The target is an outer membrane beta-barrel protein.

Target sequence: MNKHIIAGLVLAGSVAAAPAAKALPLIDIGVGAGVLTMEDDSDGAAAVSALVGVNIPATPFGVEGTFTQTISDGSFDFNGGSLDYSGNQLGAFVTANTPTPGIKVKGKLGMVRSDFDFDGMGSASSTDFAFGAAVIFTSWQLEWTRTKVDDGGVDQDIDYISISYVW

Starting minibinder sequence: DDAELVFIDAMKDLVKGLIDTAEEMLKKADGGDKDQLKAALAALKIILDILDVLEDDVKDDAKDDDDDDDDN

Co-folded model of the target and the binder:
Amino acid sequence: MNKHIIAGLVLAGSVAAAPAAKALPLIDIGVGAGVLTMEDDSDGAAAVSALVGVNIPATPFGVEGTFTQTISDGSFDFNGGSLDYSGNQLGAFVTANTPTPGIKVKGKLGMVRSDFDFDGMGSASSTDFAFGAAVIFTSWQLEWTRTKVDDGGVDQDIDYISISYVW
Amino acid sequence: DDAELVFIDAMKDLVKGLIDTAEEMLKKADGGDKDQLKAALAALKIILDILDVLEDDVKDDAKDDDDDDDDN
């Protein structure tokens, strides 16, 4: 499966399903923006994201797919200079919501593929466990997600803090 | 890693089960319920496609654990 086709399907599916989803408690479709950071970076990368989720009826659980694309470069401090990075993340999660009225808290646990290009250094990709938490008030979702990249002898956390509008 | 594949396989089984359930419900649905179930099926299939991509990536990393694909 081509990654551009998958990313396009997630984004197109979110847009195409939005009219049907706005009256649906079963489906969540969202678009958001936020800041993606890597450990020891000096500047985070601005990013946009999309999500599609399905809630399992009569339970607090669901499943969610996500796609996040940087729209600006982040940077590391590196030996007196900086090294720029950009890329995307593709994820699939199991979710659980609190059964509270008004403000809900969502937890999620899943897997994320991280594809990043480091200016002048080449690119890397890895699929790793990720977890996150969100606060949901009406159609707005404030979320933090952490991907635990483990590349042999190098551990790296990638954080994404975002605000999304969810239909 | 074995834990990653076990998790992905469990999620694929869950999503496949949800797809089967939604397809059964769609047989009995009418009007607005039908549209809602079609949207849910589309979303579930997208999530399953994502899981397939993640699974292939984990398997490819395991096969290429000679560190060839990330050596630049």

All structures and effects on binding described here come from computation, and none has been measured.

## Step 1: Positions 4, 36 and 43

Glu4Leu, Gln36Glu and Ala43Phe together are predicted to impair binding severely. In the starting design, which is the first template, Glu4 on the binder's first helix lies against target Met111 and Phe129. On the second helix, Gln36 meets target Leu24, and Ala43 grazes target Val52 and Val54. Phenylalanine may be too bulky there, but the variant cannot be placed reliably on the target, so the cause stays open.

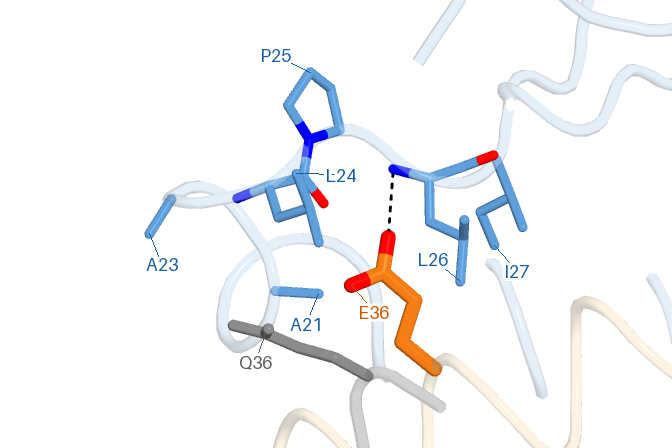
Gln36Glu near target Leu24, Leu26 and Ile27, with the old side chain gray, the new one orange and target residues blue. Here and below, any dashes link polar atoms that lie close in one sampled model; the text goes by what most predictions agree on, which may be fewer bonds.

## Step 2: Positions 7 and 46

Pairing Phe7Leu with Ile46Tyr is predicted to impair binding greatly. Leu7 keeps the phenylalanine's contacts with target Gly110, Met111 and Phe129. Tyr46 retains target Val10 and adds Leu9 and Val52, while binder Asp57 stops resting against target Arg113. These changes do not readily explain so large a loss.

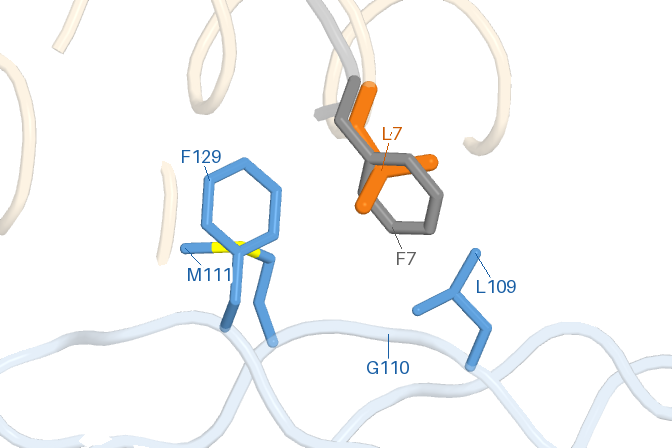
Phe7Leu beside target Gly110, Met111 and Phe129.

## Step 3: Positions 4, 47 and 50

With Glu4His, Ile47Ala and Ile50Val, binding is predicted to be heavily impaired. The model finds no dependable arrangement for the complex. In the template, second-helix Ile47 covers target Val63 and Glu64, and Ile50 covers target Gly65 and Leu90. Shortening both plausibly removes hydrophobic surface needed to seat the helix.

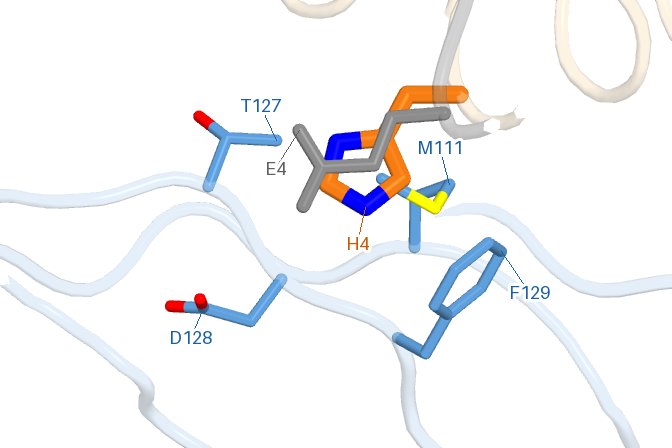
Glu4His near target Met111, Thr127, Asp128 and Phe129.

## Step 4: Positions 44 and 47

Leu44Phe plus Ile47Val is predicted to impair binding sharply. Phe44 keeps the leucine's contact with target Val54 and extends to Val63. Val47 still touches target Val63 but loses Glu64. The ring may crowd this patch, or the valine may underfill it.

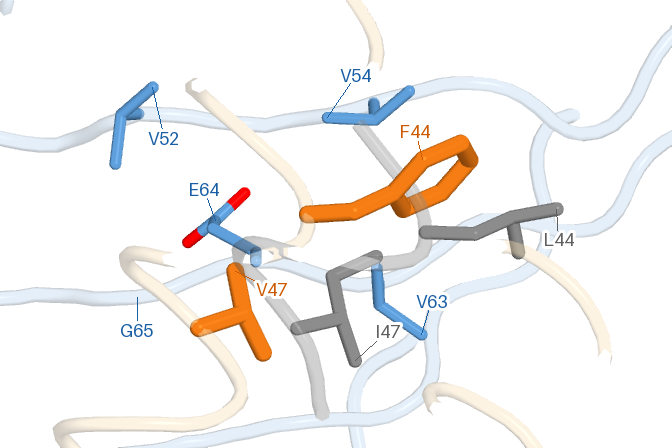
Leu44Phe and Ile47Val beside target Val54, Val63 and Glu64.

## Step 5: Positions 50 and 54

The replacements Ile50Met and Leu54Phe are predicted to impair binding. Met50 adds target Gly91 to the isoleucine's partners. Second-helix Leu54 sits against target Met111, Arg113 and Thr127, and Phe54 spreads further, onto Leu90, Gly91 and Ala92. Binder Val53 meanwhile loses target Leu90, suggesting that the larger side chains disturb a neighbor's fit.

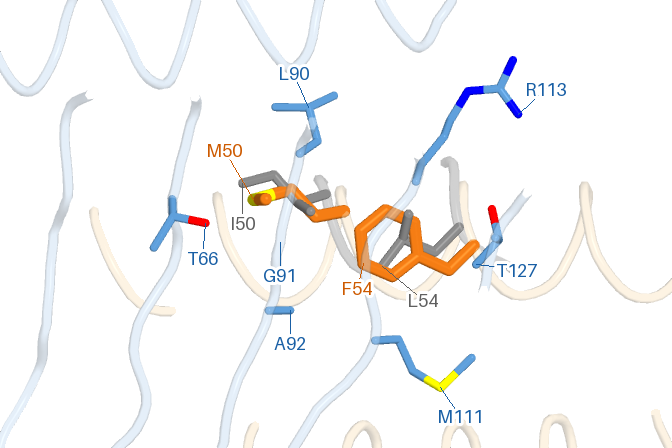
Ile50Met and Leu54Phe among target Leu90, Gly91, Met111 and Arg113.

## Step 6: Positions 4, 36 and 58

Glu4His, Gln36Glu and Val58Ala are predicted to improve binding, and this variant becomes the template. Glu4 placed a negative charge near target Asp128. His4 removes that likely repulsion, keeps target Met111 and Phe129, and hydrogen-bonds to the backbone of target Thr127.

Glu36 still meets target Leu24, and Ala58 still meets target Thr127. Binder Asp57 gains hydrogen bonds to target Ser125 and the Thr127 backbone. The improved polar pairing is a reasonable explanation, although no single replacement can take the credit.

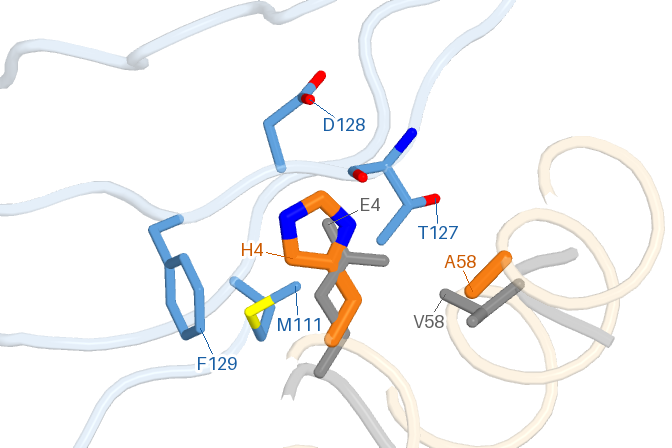
Glu4His and Val58Ala around target Thr127, Asp128 and Phe129.

## Step 7: Positions 4, 7 and 60

His4Lys, Phe7Met and Asp60Lys leave predicted binding about the same, so the template stays. Lys4 keeps the backbone hydrogen bond to target Thr127, adds one to target Asp150 and forms a salt bridge with target Asp128. Met7 gives up target Gly110, which binder Met11 picks up. Position 60 has no lasting target contact with either residue.

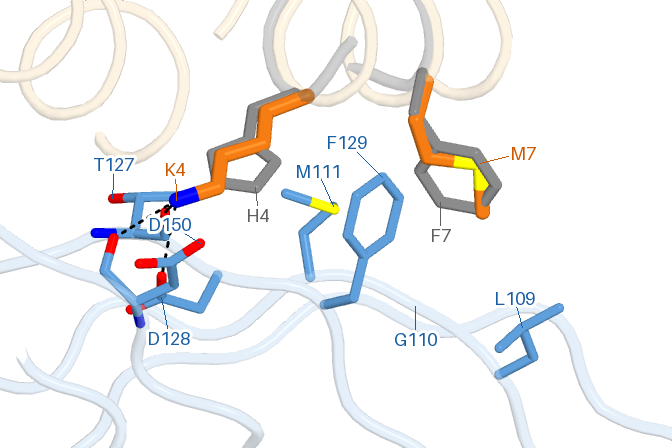
His4Lys and Phe7Met near target Gly110, Met111, Asp128 and Asp150.

## Step 8: Positions 36 and 54

Glu36Gln with Leu54Thr is predicted to impair binding. Position 36 keeps target Leu24, but Thr54 holds only target Thr127, losing Met111 and Arg113. A short polar side chain probably cannot cover the nonpolar parts of these long residues. Binder Val53 also loses target Leu90, and new contacts from binder Ala43, Ile46 and Ile50 do not appear to compensate.

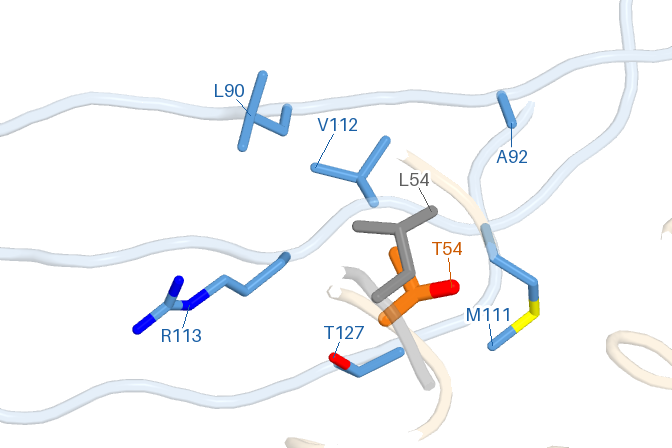
Leu54Thr facing target Met111, Arg113 and Thr127.

## Step 9: Positions 54 and 61

Predicted binding is impaired by Leu54Ala and Asp61Asn. Ala54 loses the leucine's packing and offers only a hydrogen bond from its backbone to target Thr127. Asn61, like the aspartate, merely skims target Ser125 to Thr127. With larger and smaller residues both tried, the inference is that leucine is well sized for position 54.

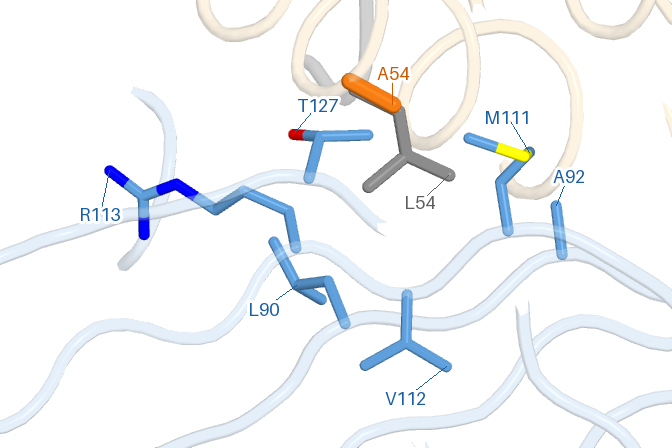
Leu54Ala opposite target Met111, Arg113 and Thr127.

## Step 10: Positions 36 and 50

Combining Glu36Lys and Ile50Arg is predicted to impair binding drastically. No trustworthy binding geometry emerges. The template's Ile50 rests on target Gly65, Leu90 and Gly91, a patch with no charged side chain to pair with arginine. Burying a charge there is likely to be costly, though Lys36 may contribute.

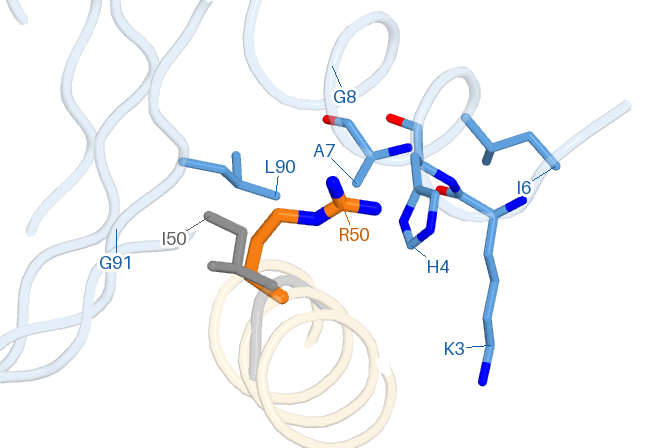
Ile50Arg overlaid on the template's pose, near target Ile6, Ala7, Leu90 and Gly91.

## Step 11: Positions 4, 36 and 54

Together, His4Lys, Glu36Tyr and Leu54Phe are predicted to impair binding. Lys4 again pairs with target Asp128, Tyr36 adds target Ala20, and Phe54 widens its reach to target Leu90, Gly91, Ala92 and Val112. Binder Asp57 gains a salt bridge with target Arg113 but loses its hydrogen bonds to Ser125 and the Thr127 backbone. As in step 5, the ring may gain contacts at a neighbor's expense.

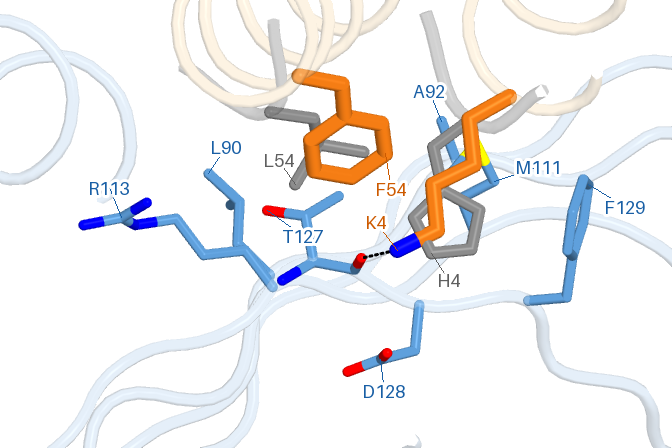
His4Lys and Leu54Phe with target Leu90, Arg113, Thr127 and Asp128.

## Step 12: Positions 1 and 66

Asp1Ser and Asp66Lys are predicted to improve binding, and both pass into the new template. Position 1 is the binder's amino terminus, and position 66 lies late in its second helix. Neither touches the target consistently before or after, so contacts do not explain the gain. Reducing the binder's considerable negative charge might help indirectly.

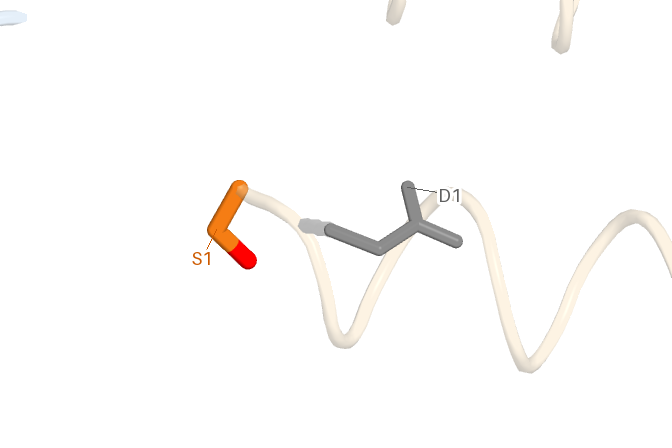
Asp1Ser, with the old binder overlaid on the new pose and no target residue near enough to draw.

## Step 13: Positions 20 and 39

Asp20Gln and Ala39Glu make little difference to predicted binding, and neither is kept. Position 20 on the first helix has no regular partner on the target. Glu39 on the second only brushes target Ile27, as the alanine does. Such peripheral sites probably leave room for polar side chains.

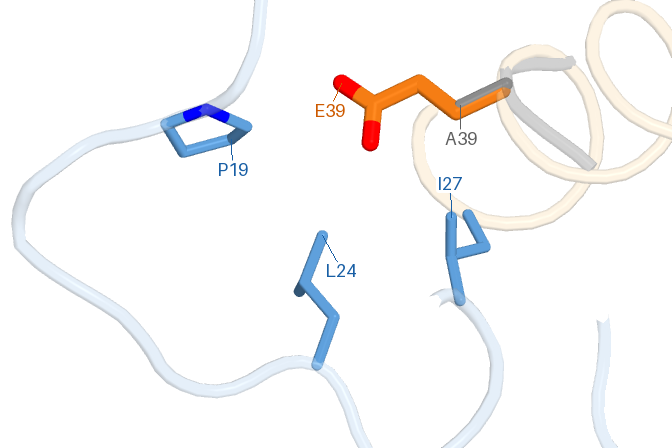
Ala39Glu near target Pro19, Leu24 and Ile27, with the old binder overlaid on the new pose.

## Step 14: Positions 20, 24 and 40

Asp20Ser, Glu24Gly and Ala40Leu are predicted to impair binding. The first two lack stable target contacts throughout. Second-helix Ala40 only lightly meets target Ile27 and Val54, whereas Leu40 presses against both and target Leu26. Binder Leu18 loses target Val63. The leucine may wedge the surfaces apart, or the flexible glycine may destabilize the first helix.

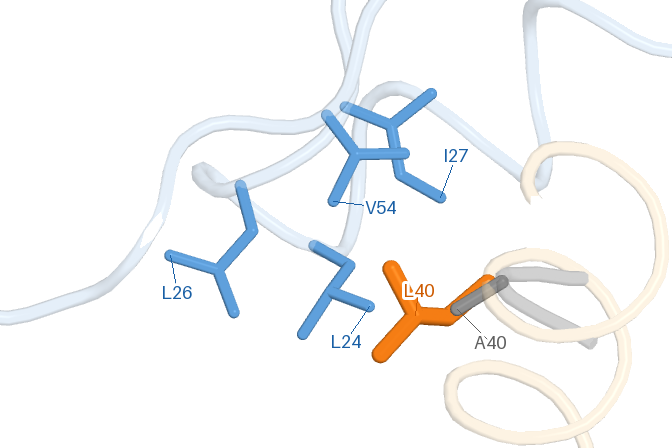
Ala40Leu beside target Leu26, Ile27 and Val54, with the old binder overlaid on the new pose.

## Step 15: Positions 47 and 58

Ile47Met with Ala58Gln is predicted to impair binding strongly. Met47 keeps target Val63 and Glu64 and adds Val52, Gly53 and Val54. However, Gln58 hardly meets target Thr127, and binder Ile50 loses target Gly91. Alanine, valine and methionine at position 47 have each accompanied a large loss, which suggests that isoleucine's shape matters.

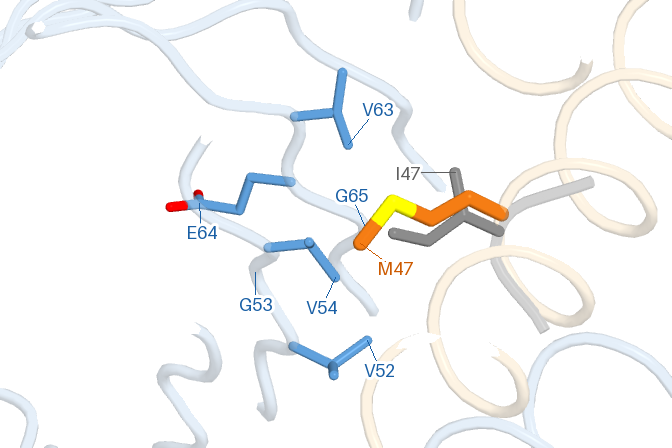
Ile47Met among target Val52, Val54, Val63 and Glu64, with the old binder overlaid on the new pose.

## Step 16: Positions 36 and 53

Predicted binding is essentially unchanged by Glu36His and Val53Ile, and the template stands. His36 gives up the glutamate's hydrogen bond to the backbone of target Leu26 but touches both Leu24 and Leu26. Ile53 keeps target Leu90 and loses Arg113. Either the lost contacts matter little or the effects cancel.

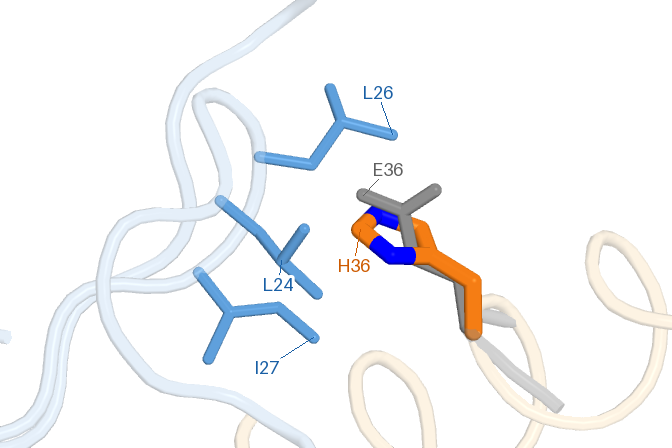
Glu36His by target Leu24 and Leu26, with the old binder overlaid on the new pose.

## Step 17: Positions 4 and 21

His4Lys and Thr21Asp have no clear effect on predicted binding and are not carried forward. Lys4 trades histidine's packing against target Asp128 for a salt bridge, while binder Ala3 loses target Phe129. First-helix position 21 makes no persistent target contact. The salt bridge may only repay the cost of taking its charges out of water.

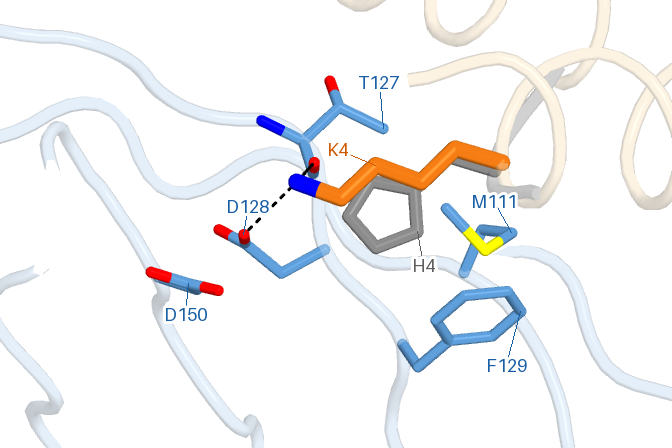
His4Lys near target Thr127, Asp128 and Phe129, with the old binder overlaid on the new pose.

## Step 18: Positions 4, 25 and 58

With His4Lys, Met25Gln and Ala58Val, predicted binding stays about level, and the template is retained. Lys4 behaves as in step 17, and first-helix position 25 has no steady partner. Val58 contacts target Thr127 just as alanine does, hinting that Val58Ala was not the main source of the gain in step 6.

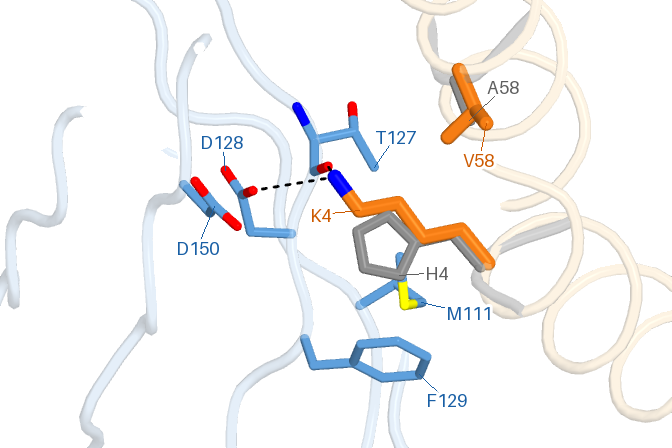
His4Lys and Ala58Val around target Thr127 and Asp128, with the old binder overlaid on the new pose.

## What the predictions favor

The best design is the template from step 12, carrying Asp1Ser, Glu4His, Gln36Glu, Val58Ala and Asp66Lys. It is predicted to bind far better than the starting design, and its interface is modelled with confidence.

Final sequence: SDAHLVFIDAMKDLVKGLIDTAEEMLKKADGGDKDELKAALAALKIILDILDVLEDDAKDDAKDDKDDDDDN

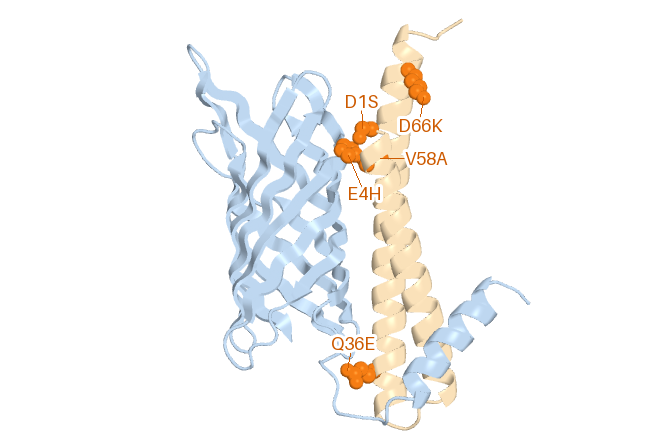
The final complex, with the target pale blue, the binder pale orange and side chains that differ from the start as orange spheres.

The predictions favor two helices laying closely fitted hydrophobic side chains across the target's strands. The second helix supplies Leu44 on target Val54, Ile47 on Val63 and Glu64, Ile50 on Gly65, Leu90 and Gly91, and Leu54 on Met111, Arg113 and Thr127. On the first helix, Phe7 covers target Leu109 to Met111 and Phe129, with methionine apparently tolerated. Binder Ile8, Met11, Leu18 and Leu51 add nonpolar contacts but were never varied.

Around target Ser125 to Asp128, the predictions favor polar partners: histidine or lysine at binder position 4, and the hydrogen-bonding Asp57, with a small alanine or valine beside it at 58. Glutamate or histidine suits binder position 36, near target Leu26, and less acidic binder ends may help.

Because replacements always came in groups, the cautions are inferences. The predictions argue against an acid facing target Asp128, a charge at binder position 50, shrinking or enlarging the side chains at 47, 50 and 54, and extra bulk at 40, 43, 44 and 46.